# Fitting a minibinder to a GIY-YIG domain-containing protein

A tryptophan ends the chain of our target, a GIY-YIG domain-containing protein. It shares a surface with an exposed leucine, a lysine-rich strand and a few glutamates, and this is where a 91-residue minibinder is modelled to sit. Every structure here, like every gain or loss, is a computational estimate rather than a measurement.

Target sequence: MKGTYTLLIKLPRDREIKIGALGEIMFREGGYAYVGSGLKSLEARIERHLREEKRYHWHIDYFLPESKIKKVIYIESDKRKECVIAYKLDEVFSKIEDFGSSDCKCKSHLFFSKHISKLEEKIVSIFREIGSKPRKW

Starting binder: MKKRRLRSEEVEDLLFGINVALRLGRGSSYPAFRELARDVGIERVTSAETLEDSEDEKRLRVRYRDKDGRERTIELRFRKIGENEWELEYS

Predicted starting complex, target first:
């Protein structure tokens, strides 16, 4: 299927991580939300993020080995909605500048909260606001 | 029948880890799943069916293949027994 998804991710300790060309970034212990789209196959994209062994291609590939995906929430959509979702998350949560956003006008696709449950609540709310039915993977 | 005490985070990790194992054929990186898989001999999860999902109780029927290639079924029952404490029962 085609769609837009969010990864809810836990980073268990403060960690400095080299994120490809962005360089070394200090990440705080806590919750993160990553926004992406799978217009060829949403399922294949989510499964790729969940695999332990993969080549480093996207910024998120450098972050995931240091962290743990806790939940995946998604919507079915023929259109890319990741920037709409990212704009709405940016209104409430801290962002990791330039993370995963080279192909769009948003400033980031990765957002932070000390409490991962607040990210989840807001993501579900955003999906409902844009008229989409949120689904748990 | 076996019983374990789990924190709420471990319950969430186990449930998600079962889904990952089902979808990918291996649920390797989730410690609570790895412990369950070792204890009951799960080589591959073949199905997972939610029987109950409330604030205080979750029940899941899991079919799996063991290392001898036999298809087996367990039922996992999670019962909340405190603010951040659950009891897992399975057989």
């Amino acid at each position: 299927m085609k769609g837009t998804y969010t990864l809810l991710i836990k980073l268990p300790r403060d960690r400095e991580i080299k994120i490809g060309a962005l360089g070394e970034i200090m990440f705080r212990e806590g919750g993160y939300a990553y926004v992406g789209s799978g217009l060829k196959s949403l399922e294949a994209r989510i499964e790729r993020h969940l695999r332990e062994e993969k080549r480093y291609h996207w910024h998120i590939d450098y972050f995931l080995p240091e962290s743990k995906i806790k939940k995946v929430i998604y919507i079915e959509s023929d259109k890319r909605k990741e920037c709409v979702i990212a704009y709405k998350l940016d209104e409430v949560f801290s962002k990791i500048e330039d993370f995963g956003s080279s192909d769009c006008k948003c400033k980031s696709h990765l957002f932070f909260s000390k409490h991962i449950s607040k990210l989840e609540e807001k993501i579900v709310s955003i999906f409902r606001e844009i008229g989409s039915k949120p689904r748990k993977w | 029948m076996k019983k374990r005490r789990l924190r709420s985070e471990e319950v969430e990790d186990l449930l998600f880890g079962i889904n990952v194992a089902l979808r990918l054929g291996r649920g390797s990186s989730y410690p609570a799943f790895r412990e369950l898989a070792r204890d009951v001999g799960i080589e591959r999860v073949t199905s997972a069916e939610t029987l109950e999902d409330s604030e205080d109780e979750k029940r899941l029927r899991v079919r799996y293949r063991d290392k001898d290639g036999r298809e087996r079924t367990i039922e996992l029952r999670f019962r909340k027994i405190g603010e951040n404490e659950w009891e897992l029962e399975y057989s």

The binder meets the site with its first helix and the loop that follows. All substitutions are in the binder, and each round builds on the current lead, initially the starting design.

## Round 1

We change F to L at position 16 and R to Q at position 23, both in the helix. F16 lies against the target's L50, I69, K70, K71 and W137, while R23 rests on W137.

The modelled interface deteriorates sharply, leaving no reliable placement for the binder. Leucine may be too small to replace the broad ring, though Q23 could also contribute.

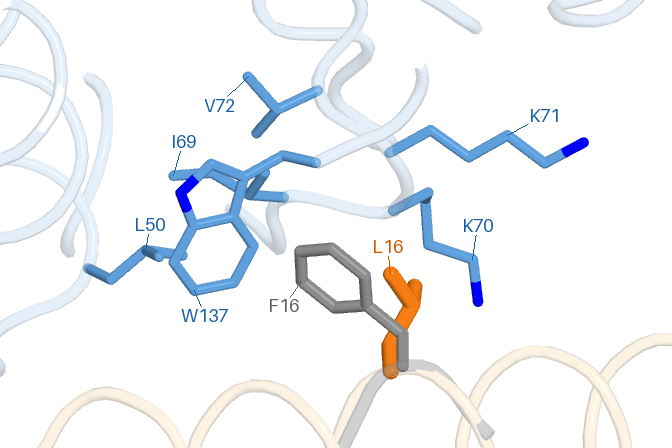
F to L at position 16, overlaid on the lead's pose near L50, I69, K70 and W137, with the old side chain gray, the new one orange and target residues blue. Here and below, any dashes link polar atoms that lie close in one sampled model; a bond that most other predictions lack is treated as absent in the text.

## Round 2

Next come R to Y at position 23 and L to H at position 24. R23 touches target W137, and L24 covers target E47 and L50.

This pair comes out far behind in the prediction, with no dependable pose. Polar histidine may be a poor partner for L50, or the rigid tyrosine may fit badly.

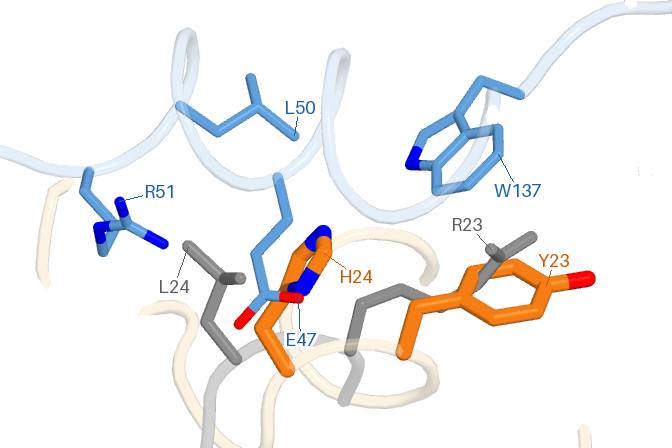
R to Y at position 23 and L to H at position 24, with target E47, L50, R51 and W137.

## Round 3

The substitutions are E to T at position 9 and R to M at position 23. In the helix, E9 forms a salt bridge with target K70, and R23 leans on W137.

A large predicted loss follows, and the model cannot settle on a complex. Threonine cannot keep the salt bridge, but its effect is inseparable from methionine's.

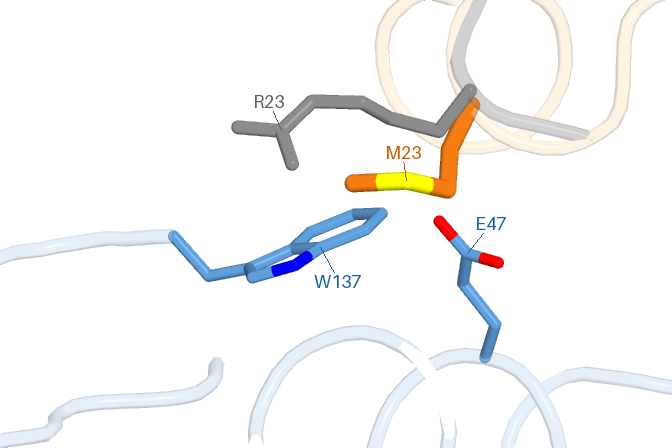
R to M at position 23, overlaid on the lead's pose beside target E47 and W137.

## Round 4

We try V to G at position 20 and R to V at position 23, whose original side chains meet target L50 and W137 respectively.

By the model, binding is much less likely, and no trustworthy pose emerges. Glycine removes a nonpolar contact and tends to destabilize helices, making it a plausible cause.

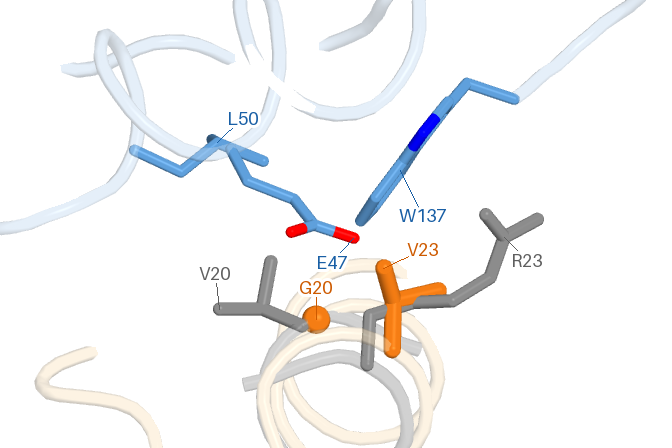
V to G at position 20 and R to V at position 23, overlaid on the lead's pose near target E47, L50 and W137.

## Round 5

This round combines N to K at position 19 with S to P at position 28. N19, in the helix, rests against target W137 and hydrogen-bonds to its backbone. S28, in the loop, grazes target E52.

The result is a poorer predicted binder. K19 keeps both interactions and P28 brushes target L50 and E52, but binder F16 loses touch with target K71. These small shifts offer no clear explanation.

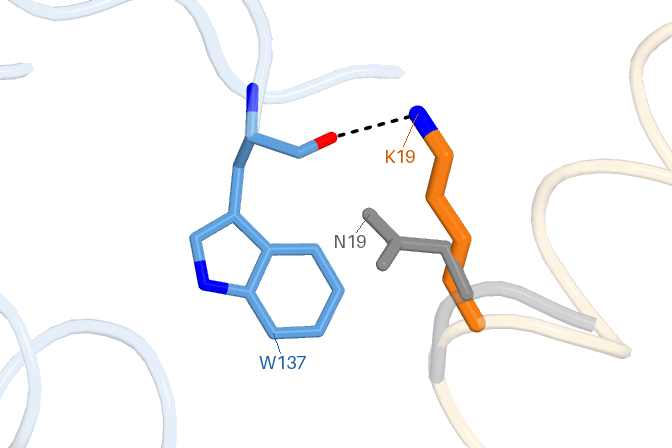
N to K at position 19, beside target W137.

## Round 6

Here we change E to R at position 9 and F to A at position 16. E9 pairs with target K70, while F16 spans L50, the strand and W137.

The variant falls far behind in the prediction and has no convincing pose. Both substitutions are suspect, since arginine puts a positive charge near a lysine and alanine removes the ring.

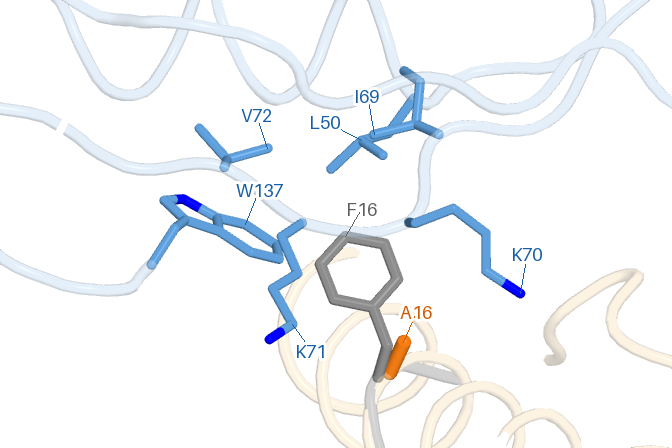
F to A at position 16, overlaid on the lead's pose near target L50, I69, K70, K71 and W137.

## Round 7

We pair R to S at position 23 with L to H at position 24, replacing the side chains that touch target W137, E47 and L50.

The predicted loss is large, and the binder's placement becomes uncertain. Two polar residues probably offer too little nonpolar surface for this patch.

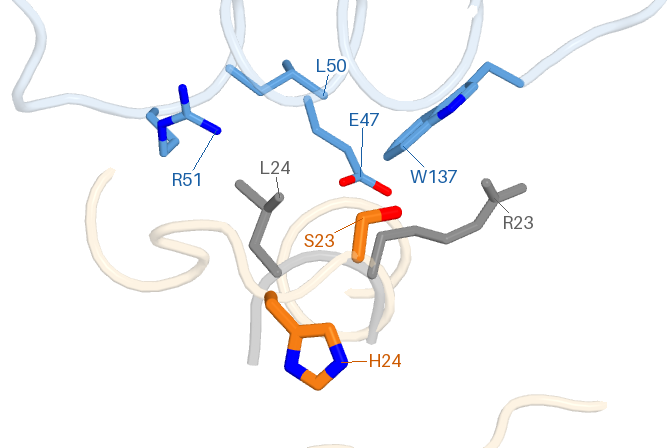
R to S at position 23 and L to H at position 24, overlaid on the lead's pose near target E47, L50 and W137.

## Round 8

Now L to H at position 24 accompanies S to A at position 29. L24 contacts target E47 and L50. S29, in the loop, touches target E52 and hydrogen-bonds to it through the backbone.

The model finds this design much less likely to bind and gives no firm pose. H24 has failed with every partner, which implicates it, although it is never tested alone.

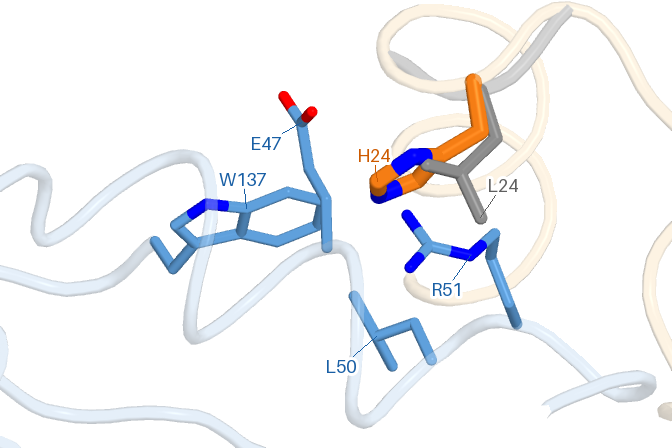
L to H at position 24, overlaid on the lead's pose near target E47, L50, R51 and W137.

## Round 9

We introduce E to D at position 12 and S to D at position 29. E12, in the helix, has no lasting target contact, and S29 sits against target E52.

The modelled interface improves, and this becomes the current lead. D12 lies against target K71 in a salt bridge. D29 gains a salt bridge and a backbone hydrogen bond with target K68. Pairing with these lysines apparently outweighs having D29 near the like-charged target E52, though the credit cannot be divided.

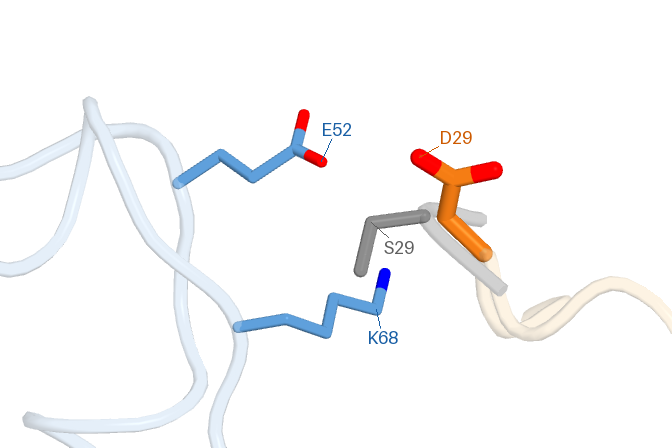
S to D at position 29, with target E52 and K68.

## Round 10

The substitutions are N to E at position 19 and L to F at position 24. N19 hydrogen-bonds to the backbone of target W137, and L24 meets target E47 and L50.

This is a far poorer predicted binder, without a credible pose. Glutamate may be repelled by the target's terminal carboxylate at W137, or phenylalanine may be too bulky.

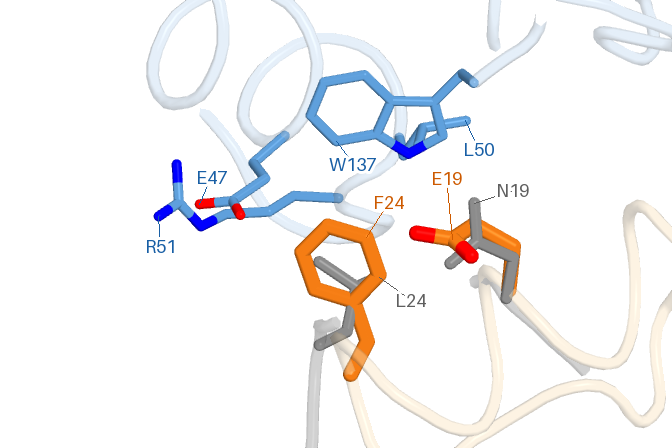
N to E at position 19 and L to F at position 24, with target E47, L50, R51 and W137.

## Round 11

In the loop, we change R to K at position 26 and Y to H at position 30. R26 skims target R51 and E52. Y30 lies along target K68 and hydrogen-bonds to the backbone of I69.

The modelled interface deteriorates greatly. K26 makes no persistent contact, and H30 only grazes I69. Binder V20 also loses contact with target W137, and binder D29 loses its backbone hydrogen bond to K68. Histidine may be too short to hold the loop against the strand.

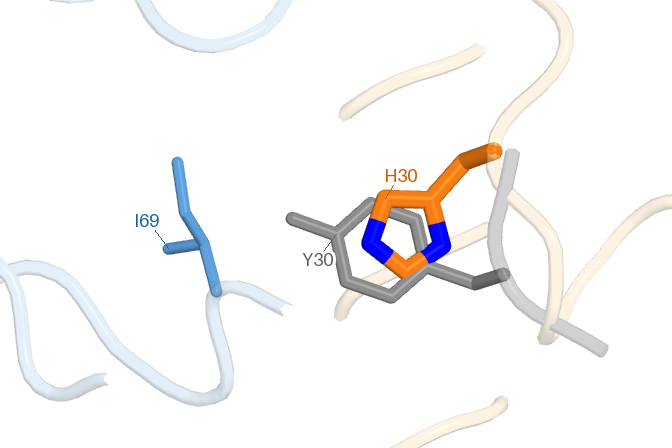
Y to H at position 30 near target I69, with the previous binder overlaid on the new pose.

## Round 12

We make D to E at position 13 and R to L at position 23. D13, in the helix, forms a salt bridge with target K70, while R23 rests on target W137.

The pair comes out ahead in the prediction and becomes the current lead. E13 keeps the salt bridge, and L23 reaches target E47, L50, R51 and W137. Binder D12 gains a salt bridge with target K136, though it also nears the acidic E120, and binder R26 pairs with target E52.

Meanwhile, binder V20 and L24 ease off L50, and L24 off E47. Leucine at 23 plausibly takes over this patch, but E13 may contribute too.

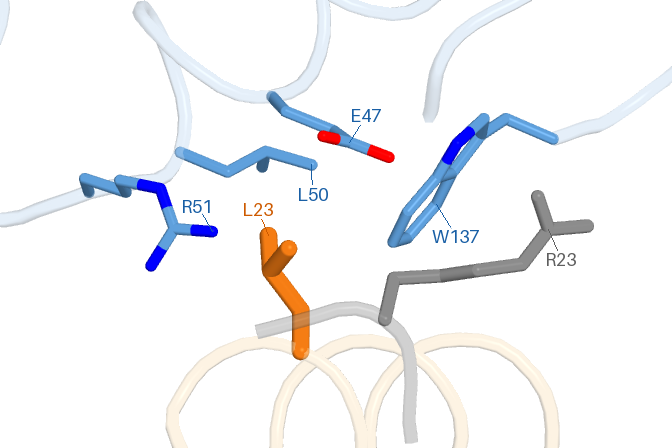
R to L at position 23, among target E47, L50, R51 and W137.

## Round 13

Next are L to R at position 22 and L to V at position 23. L22, in the helix, has no regular target contact, whereas L23 touches target E47, L50, R51 and W137.

A predicted gain makes this the current lead. V23 keeps all those partners except R51, and R22 lightly touches E47 and W137. Binder V20 shifts from W137 back to L50, which binder F16 leaves.

The smaller valine may let the helix settle, and arginine may complement nearby negative charge. Valine also appeared in round 4, suggesting that the loss there reflected G20 or the different background.

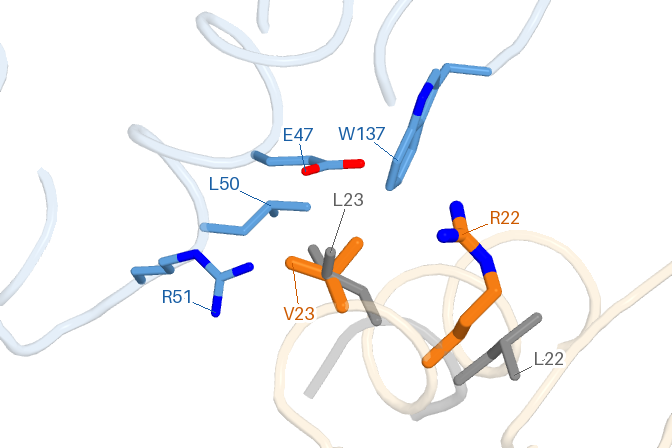
L to R at position 22 and L to V at position 23, with target E47, L50, R51 and W137.

## Round 14

We try D to W at position 12 and L to E at position 24. D12 bridges target K71 and K136, while L24 now only brushes target L50 and R51.

Binding becomes far less likely, by the model, with no reliable pose. Tryptophan cannot form those salt bridges, and glutamate brings charge beside L50, so either could be responsible.

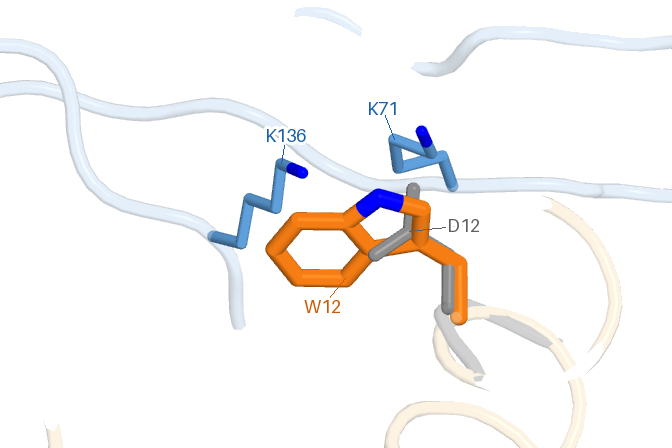
D to W at position 12, overlaid on the lead's pose near target K71 and K136.

## Round 15

This round changes D to A at position 12 and E to K at position 13. D12 pairs with target K71 and K136, and E13 by now has only a glancing contact with target K70.

The predicted loss is severe, and no clear placement remains. Removing two negative charges and adding a positive one probably sets the helix against the target's lysines.

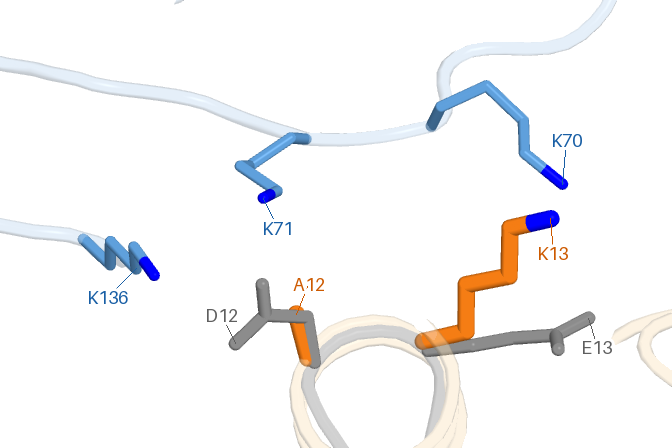
D to A at position 12 and E to K at position 13, overlaid on the lead's pose near target K70, K71 and K136.

## Round 16

We combine L to V at position 24 with Y to W at position 30. L24 grazes target L50 and R51. Y30 rests on target K68 and hydrogen-bonds to the I69 backbone.

The design comes out far behind in the prediction. V24 just reaches L50, binder V23 picks up R51, and W30 spreads over K68, I69 and K70. However, the hydrogen bond to I69 disappears, as does binder D29's backbone bond to K68. As with histidine, losing tyrosine's hydroxyl may loosen the loop.

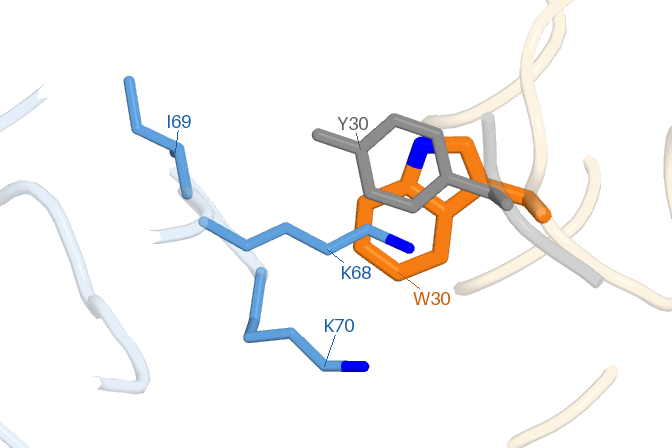
Y to W at position 30, with target K68, I69 and K70.

## What this target wants

The best design is the lead from round 13, carrying D12, E13, R22, V23 and D29. It is a far better predicted binder than the start, and the model is confident of its interface.

Final binder: MKKRRLRSEEVDELLFGINVARVLGRGSDYPAFRELARDVGIERVTSAETLEDSEDEKRLRVRYRDKDGRERTIELRFRKIGENEWELEYS

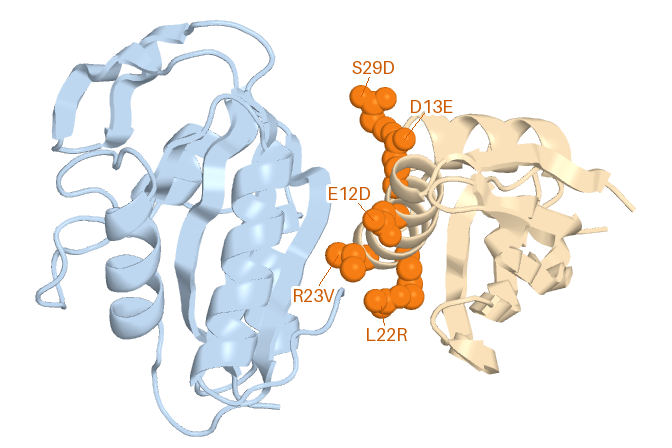
The final complex, with the target pale blue, the binder pale orange and side chains that differ from the start as orange spheres.

Because substitutions came in pairs, preferences at single positions remain inferences. The predictions favor a nonpolar core on the binder's helix: phenylalanine at 16 against target I69 through V72 and W137, valine at 20 on L50, and valine or leucine at 23 among E47, L50 and W137. Binder N19 adds contact with W137.

Around that core, they favor complementary charges, with aspartate at 12 for target K71 and K136, aspartate at 29 for K68, and arginine at 26 for E52. Tyrosine at 30 appears to secure the loop by hydrogen-bonding to the backbone of target I69.

The predictions argue against shrinking F16, placing glycine at 20, swapping Y30 for another ring, or removing the acidic residues that face the lysines. Leucine also remains the safest choice at 24, despite its light final contacts, since every variant replacing it falls behind in the prediction.